The target is the DUF192 domain-containing protein from a Clostridiales bacterium.

Target sequence: MKNYTNITKEGRIILENVRVAGTYFGRLRGLMMKKSFGGDGGLLLLPCRQIHTFMMKFPIDAVFLSREQEVVHIERALMPGRVTPYIKNAWSVLEAAIGFAGEYGLEVGDRLRLEGRGSPDEQ

Starting binder sequence: MEERILQVFFFLTENDDGKLVLSALVSLDGKIIPDKLPSKTFDADLSEEEKDELVNEYIKEVISKLADKYNMEARVEFNGARVVTLYLREN

The binding labels here derive from how well the interfaces of predicted structures score; both structures and outcomes are computed, and nothing is measured.

## Trial 1: F9Y + F78D

The starting design is the first parent. F9 sits in the binder's first strand, against H52, F54 and V83 of the target. F78, in strand 4, has no lasting contact with the target. The trial replaces F9 with tyrosine and F78 with aspartate.

Computed binding goes up, and both mutations are carried forward. Y9 keeps all three of the old contacts, while D78 forms a salt bridge with the target's R27. Exchanging an idle hydrophobic residue for an acid near a basic one is a plausible source of the gain, but the mutations come together and their shares can't be separated.

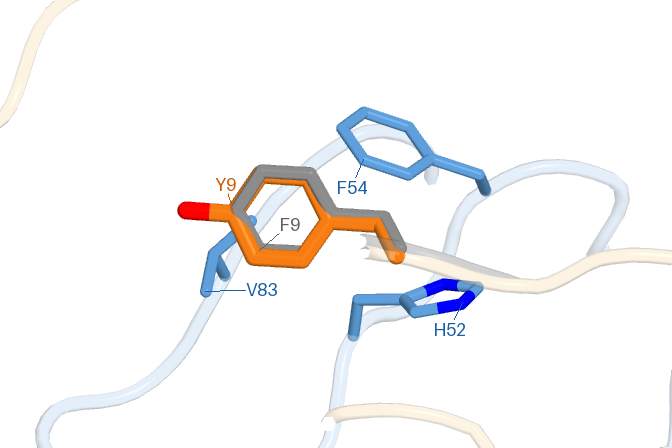
Close-up of F9Y, with the old side chain in gray, the new one in orange and target residues H52, F54 and V83 in blue. Throughout, dashed lines are the polar contacts of just the one model drawn; a bond that most other predictions lack is treated as absent in the text.

## Trial 2: F42L + D78E

F42, in strand 3 of the binder, only grazes the target's F25. D78 holds the salt bridge with the target's R27. Here F42 becomes leucine and D78 becomes glutamate, which keeps the negative charge but lengthens the side chain.

The pair is predicted to bind more weakly, so the parent stays. L42 grazes F25 much as before, whereas E78 loses R27 and finds no lasting partner. Three neighbors also lose contacts: F10 and L22 with the target's L28, and L12 with M33. N79 gains a contact with Q50. The longer acid may fit this spot less well, though F42L could contribute too.

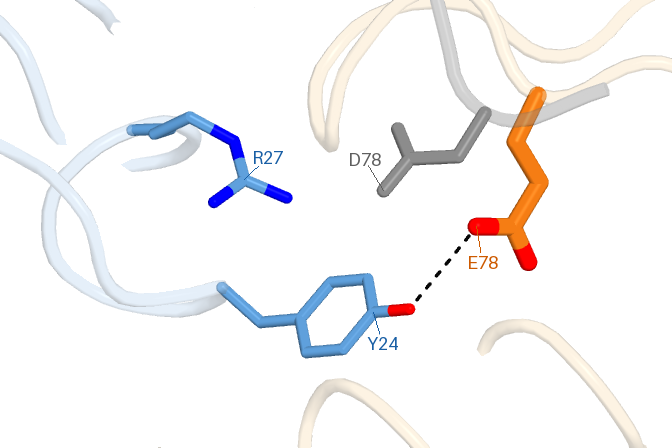
Close-up of D78E with target residues Y24 and R27.

## Trial 3: D78E + N79W

This trial combines D78E with a mutation next door. N79 lies in the loop after strand 4. Its backbone hydrogen-bonds to the backbones of the target's R49 and Q50, it makes a further hydrogen bond to Q50, and it rests against Y86. Tryptophan replaces it.

Computed binding goes down by a large margin, and neither mutation is kept. W79 leans on the target's P47, R49 and W91, but the hydrogen bonds and the Y86 contact are gone. E78 only grazes Y24 and R27. A likely reason is that a bulky, mostly nonpolar ring can't replace the small polar residue's hydrogen bonding, although D78E clouds the comparison.

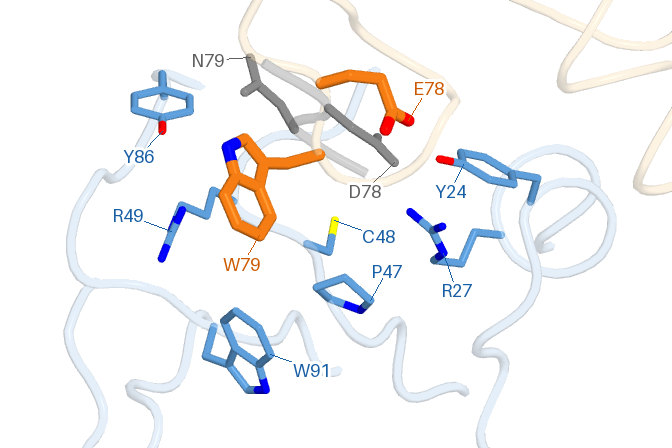
Close-up of N79W and D78E with target residues Y24, R27, P47, C48, R49, Y86 and W91.

## Trial 4: Y9I

Y9, in strand 1, lies against the target's H52, F54 and V83. Isoleucine is also hydrophobic, but it is smaller and has no aromatic ring.

The mutation is computed to be unfavorable, and the parent keeps Y9. I9 still meets H52 and F54 but no longer reaches the target's V83. The binder's own V83 also loses its contact with the target's I51. The likely cause is the loss of a broad aromatic surface beside H52 and F54.

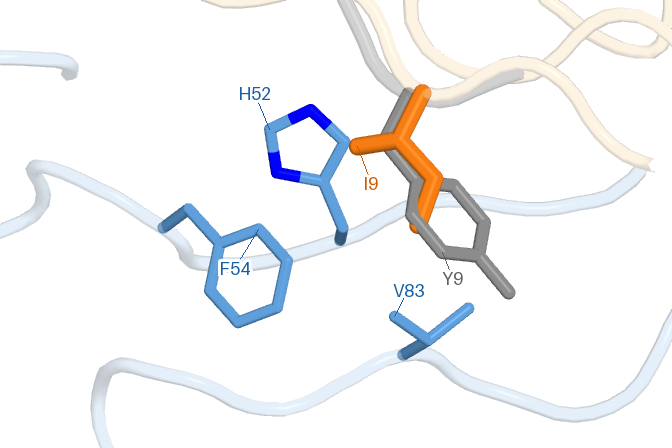
Close-up of Y9I with target residues H52, F54 and V83.

## Trial 5: L20S

L20 is in strand 2 of the binder, where it covers part of the target's F25 and M33. Serine is smaller and polar, a sharp change for a residue with two hydrophobic neighbors.

Computed binding stays about level, so the parent is unchanged. S20 makes no lasting contact with the target, and E48 in helix 1 loses its contact with F25. The inference is that L20's contacts add little to the prediction, perhaps because other binder residues already cover F25 and M33.

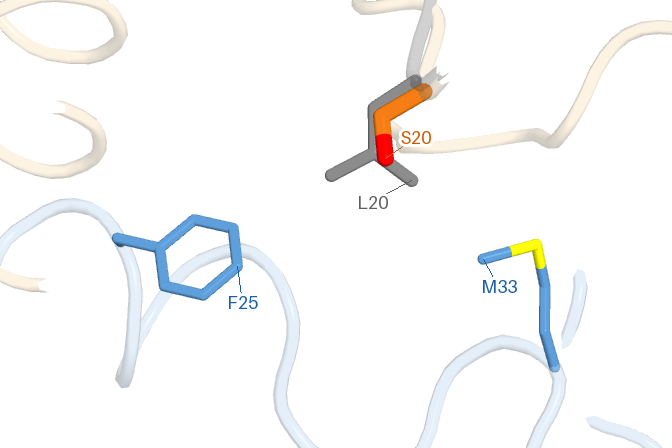
Close-up of L20S with target residues F25 and M33.

## Trial 6: R82H

R82 sits in the loop before strand 5 and is among the binder's busiest residues. Its side chain hydrogen-bonds to the backbone of the target's R27 and H52, lies against L28, M32 and H52, and forms a salt bridge with E95. Histidine can still hydrogen-bond, but it is shorter and usually carries less positive charge.

R82H is predicted to bind more weakly and is dropped. H82 keeps both backbone hydrogen bonds and the contacts with L28 and H52, but loses M32 and the salt bridge. F10 and L22 also lose L28. Because the hydrogen bonds survive, the missing charge pairing with E95 is a reasonable suspect.

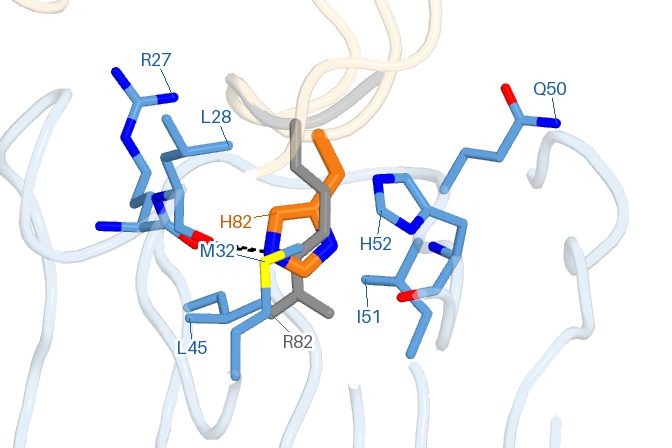
Close-up of R82H with target residues R27, L28, M32, L45, Q50, I51 and H52.

## Trial 7: A81G

A81, in the same loop, tucks its small side chain against the target's Y24, R27 and L28. Glycine removes that side chain altogether.

Computed binding goes down, and alanine remains in the parent. G81 only brushes Y24 and L28. F10 and L22 lose their contacts with L28, and N79 loses its backbone hydrogen bond with R49. Even one methyl group seems useful here, perhaps because it fills a small space and glycine leaves the loop more flexible.

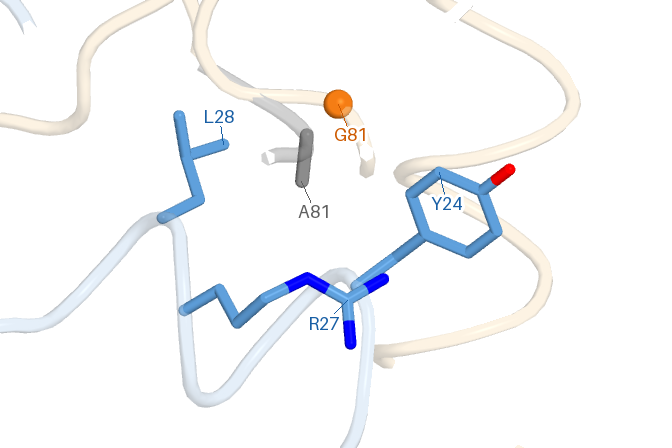
Close-up of A81G with target residues Y24, R27 and L28.

## Trial 8: A81Y

The same position now changes in the other direction. The alanine touching the target's Y24, R27 and L28 gives way to tyrosine, which is much larger and brings a hydroxyl group.

This, too, is computed to be unfavorable, and the parent stands. Y81 lies against Y24 and R27 and gains a hydrogen bond to Y24, but it no longer touches L28. Around it, Q7 loses its hydrogen bond to Q50, F10 loses L28 and R82 loses M32. The large ring probably crowds a site that suits a small residue, at the expense of its neighbors.

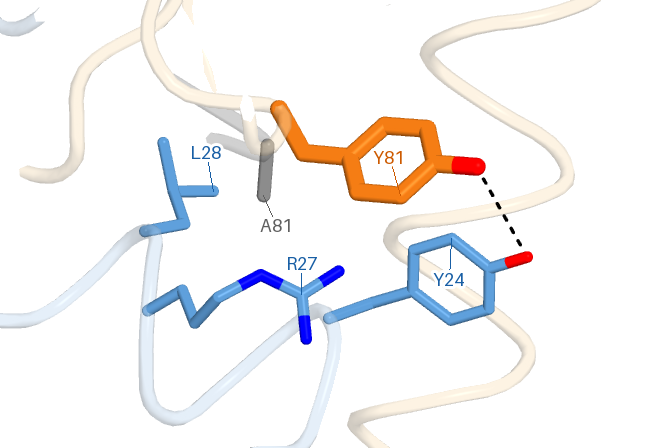
Close-up of A81Y with target residues Y24, R27 and L28.

## Trial 9: N56K

N56 is in helix 1 of the binder and rests against the target's Y24. Lysine is longer and adds a positive charge.

Computed binding goes up, and K56 joins the parent. It touches the same tyrosine as before, and I59, on the same helix, now reaches Y24 as well. A longer side chain with a positive charge may suit the aromatic ring better than a short amide, though the contacts alone give only a thin explanation.

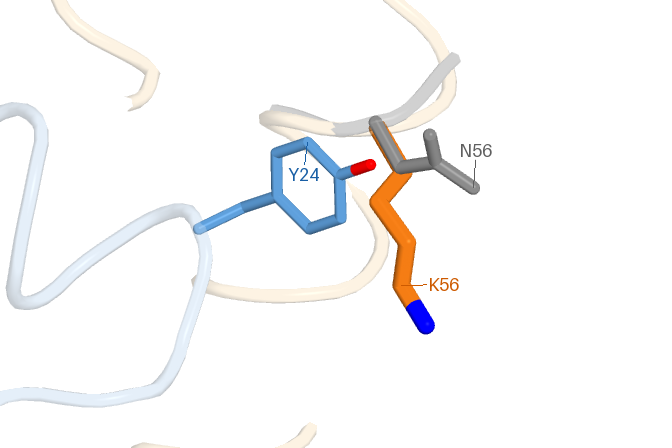
Close-up of N56K with target residue Y24.

## Trial 10: L20I

This trial returns to strand 2, where L20 contacts the target's F25 and M33. Isoleucine has the same size and hydrophobic character, but it branches closer to the backbone.

The outcome is a tie: predicted binding is about the same, and the parent keeps leucine. I20 has no lasting contact with the target, while L12 in strand 1 picks up one with L28. The result suggests that the prediction doesn't depend on this residue's direct contacts.

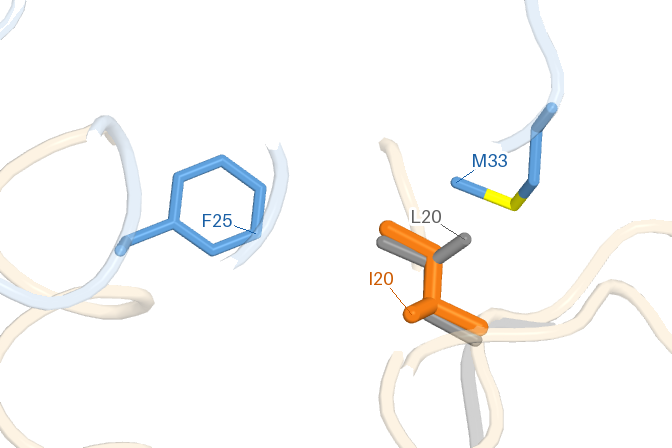
Close-up of L20I with target residues F25 and M33.

## Trial 11: E77R

E77, in strand 4, only skims the target's Y86. Arginine reverses its charge and has a longer side chain.

The mutation is computed to be favorable, and R77 enters the parent. It now lies firmly against Y86. Nearby, D78 exchanges its salt bridge with R27 for a hydrogen bond to Y24, Q7 loses its hydrogen bond to Q50, and A81 loses L28. The gain therefore comes despite some lost contacts. A long, positively charged side chain beside an aromatic ring is the likeliest explanation.

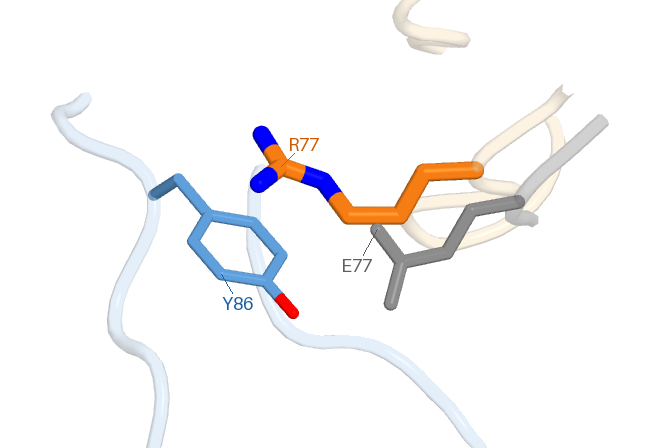
Close-up of E77R with target residue Y86.

## Trial 12: V83L

The binder's V83, in strand 5, sits against the target's Q50, I51 and H52. Leucine is slightly larger and equally nonpolar.

V83L is predicted to bind more weakly, so valine stays. L83 still touches Q50 and H52 but misses I51. Next to it, R82 gains a hydrogen bond from its own backbone to H52, while its side chain loses the one to the backbone of L28 and its contact with I51. The extra bulk may disturb a close fit around I51.

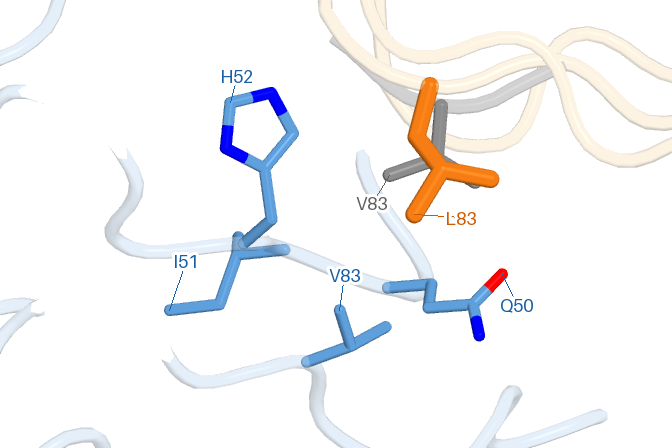
Close-up of V83L with target residues Q50, I51, H52 and V83.

## Trial 13: R77N

R77 lies along the target's Y86. Asparagine is polar like arginine, but it is much shorter and uncharged.

Computed binding goes down, and the parent keeps arginine. N77 doesn't reach the target in any lasting way. Q7 regains its hydrogen bond to Q50 and A81 regains L28, while the binder's V83 loses H52. Those two recovered contacts don't make up for the change, which fits the idea that reach and charge both matter beside Y86.

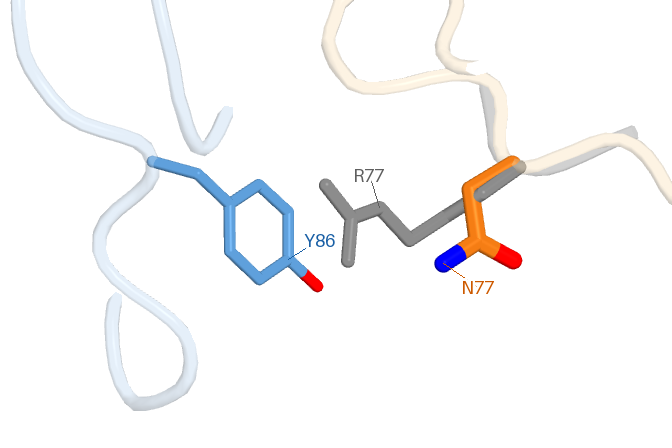
Close-up of R77N with target residue Y86.

## Trial 14: L20Y + R82Y

L20 covers the target's F25 and M33. In the current parent, R82's side chain hydrogen-bonds to the backbone of R27, L28 and H52, touches L28, M32, I51 and H52, and pairs with E95. Both residues become tyrosine.

The double mutant is predicted to bind far more weakly, and the parent is retained. Y20 keeps both of its predecessor's contacts. Y82 lies against R27, L45, I51 and H52, but has none of the hydrogen bonds or the salt bridge. F10 and L22 lose L28, while V55 gains it. Losing a charged, hydrogen-bonding residue near E95 probably matters, but the trial doesn't isolate R82Y from L20Y.

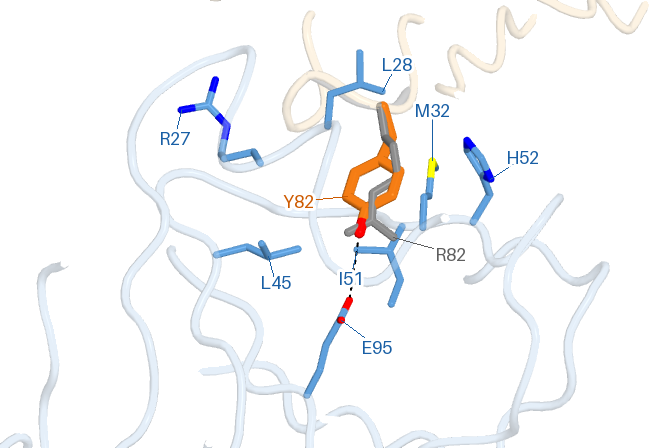
Close-up of R82Y with target residues R27, L28, M32, L45, I51, H52 and E95.

## Trial 15: E14P + R77M

E14, near the end of strand 1, just grazes the target's M33, and R77 lies against Y86. Proline replaces the first. Methionine, long and flexible but uncharged, replaces the second.

Together they are computed to be unfavorable, and neither is carried forward. P14 settles against M33, M77 still covers Y86, Q7 hydrogen-bonds to Q50 and A81 touches L28. The contacts look no poorer, so they don't explain the drop. The lost positive charge at position 77 is one possibility, and the proline is another.

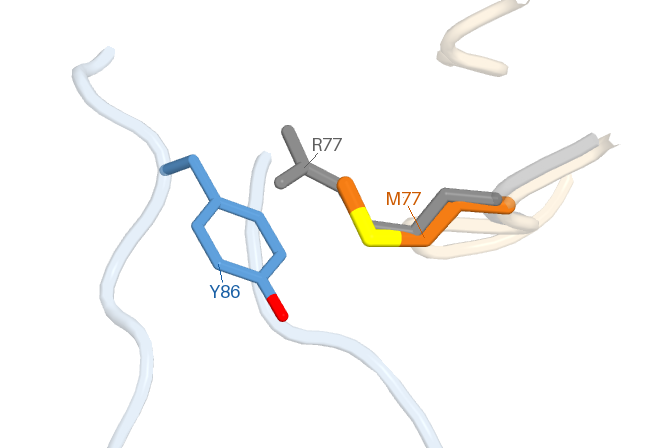
Close-up of R77M with target residue Y86.

## Trial 16: F10Y + A81Y

F10, in strand 1, lies against the target's L28, and its backbone hydrogen-bonds to H52. A81 touches Y24 and R27. Both become tyrosine.

Computed binding falls steeply, and the parent remains as it was. Y10 keeps the backbone hydrogen bond but loses L28. Y81 makes a side-chain hydrogen bond to the backbone of R27 and spreads over R27, L28, L45, C48 and I51. Q7 hydrogen-bonds to Q50, E48 forms a salt bridge with R29, and V55 reaches L28, while R82 loses I51. More contacts thus accompany a much weaker prediction. Too much bulk at position 81 is a possible reason, but F10Y may share the blame.

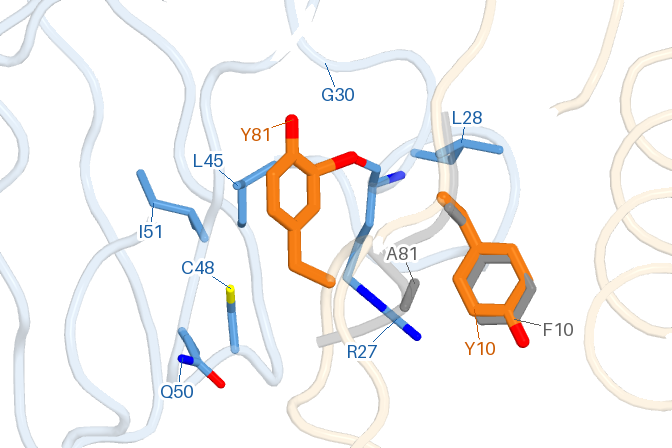
Close-up of A81Y and F10Y with target residues R27, L28, G30, L45, C48, Q50 and I51.

## Trial 17: R82E

R82 still makes its three side-chain hydrogen bonds to the target's backbone, its contacts with L28, M32, I51 and H52, and its salt bridge with E95. Glutamate turns its positive charge into a negative one.

R82E is predicted to bind more weakly, and arginine stays. E82 touches L28 and I51 and hydrogen-bonds to the backbone of H52, but its charge now sits near that of E95. Q7 gains Q50, E48 pairs with R29 and V55 meets L28, while L22 loses L28. Repulsion between two acids is the simplest explanation.

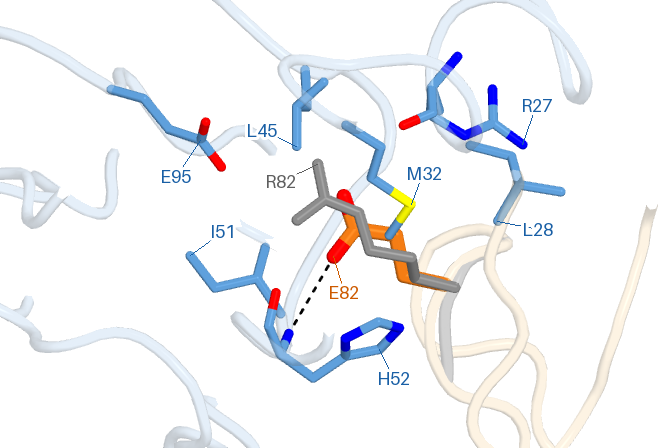
Close-up of R82E with target residues R27, L28, M32, L45, I51, H52 and E95.

## Trial 18: E48Y

E48, in helix 1, rests against the target's F25. Tyrosine exchanges its charge for an aromatic ring with a hydroxyl group.

Predicted binding barely moves, and the parent is kept. Y48 gains a hydrogen bond to T23, another from its side chain to the backbone of G26, and contacts with T23 and F25. V55 also meets L28, but D52 loses its contact with Y24. Why these additions bring no predicted gain isn't clear from the contacts.

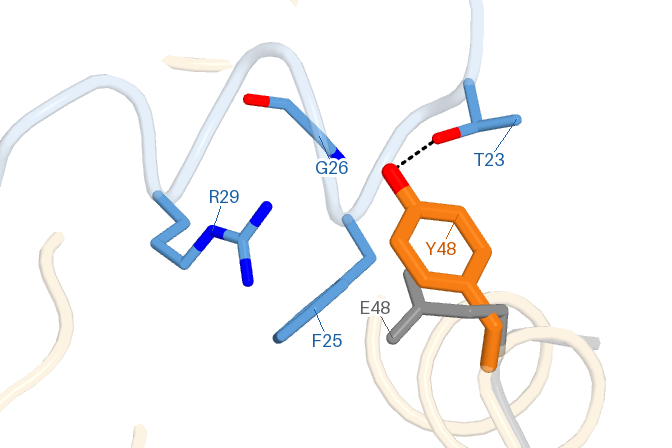
Close-up of E48Y with target residues T23, F25, G26 and R29.

## Trial 19: L20M + I59M

L20 contacts the target's F25 and M33, and I59, in helix 1, contacts Y24. Both become methionine, which is hydrophobic but more flexible.

The pair leaves computed binding essentially unchanged, so neither mutation is adopted. M20 keeps F25 but not M33, M59 still touches Y24, and A81 gains L28. Swapping one nonpolar side chain for another apparently costs little here, although opposing effects from the two mutations could cancel.

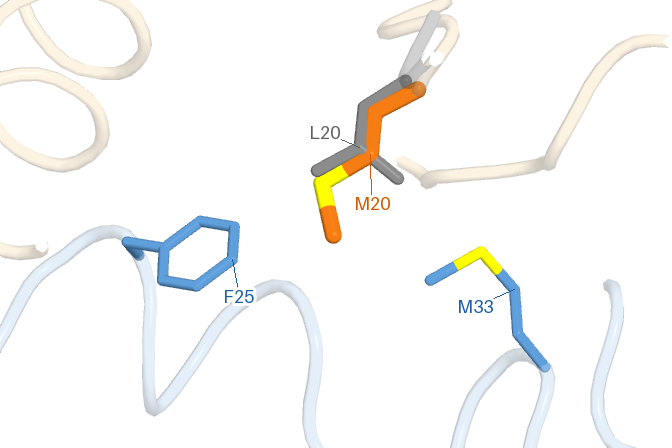
Close-up of L20M with target residues F25 and M33.

## The best design

The overall best is the parent set in trial 11, which carries F9Y, N56K, E77R and F78D. It is predicted to bind far more tightly than the starting design, with a confidently modelled interface.

Final binder sequence: MEERILQVYFFLTENDDGKLVLSALVSLDGKIIPDKLPSKTFDADLSEEEKDELVKEYIKEVISKLADKYNMEARVRDNGARVVTLYLREN

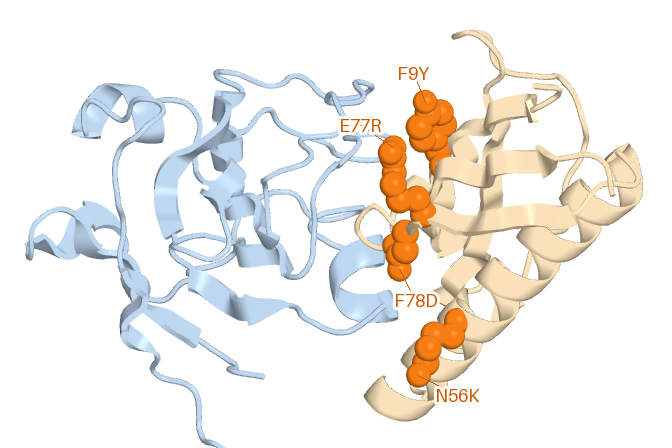
The whole final complex, with the target in pale blue, the binder in pale orange and the side chains that differ from the start as orange spheres.

## What this target wants from a binder

The predictions favor a binder whose first strand covers the target's hydrophobic surface while its later loop supplies charge and hydrogen bonds.

Position 82 is the clearest case. Arginine there pairs with the target's E95 and hydrogen-bonds to its backbone. Histidine and glutamate each weaken the prediction, and tyrosine does so heavily alongside L20Y. Position 81, next to it, favors alanine: glycine is too little and tyrosine too much, even when tyrosine makes more contacts.

At position 9, facing H52, F54 and V83 of the target, an aromatic residue is favored over isoleucine. Whether tyrosine beats phenylalanine was never tested alone. The binder's V83 is preferred to leucine beside Q50, I51 and H52.

Around the target's tyrosines, long, positively charged side chains do well: K56 beside Y24 and R77 beside Y86. Asparagine is predicted to be weaker at both positions. Methionine at 77 also accompanies a drop, but only together with E14P.

Aspartate at 78 and asparagine at 79 look worth keeping, with less certainty, because every trial that changed them carried a second mutation. The salt bridge from D78 to R27 isn't essential, since binding is predicted to improve in trial 11 without it.

Position 20 is tolerant: serine and isoleucine change little, as does methionine paired with I59M. E48 also accepts tyrosine without a predicted gain. These sites offer room for other design needs.

What to avoid is a negative charge near E95, bulk at position 81, and the loss of polar groups that hydrogen-bond to the target. Counting contacts is a poor guide by itself, since several mutations add contacts while the prediction stays level or falls.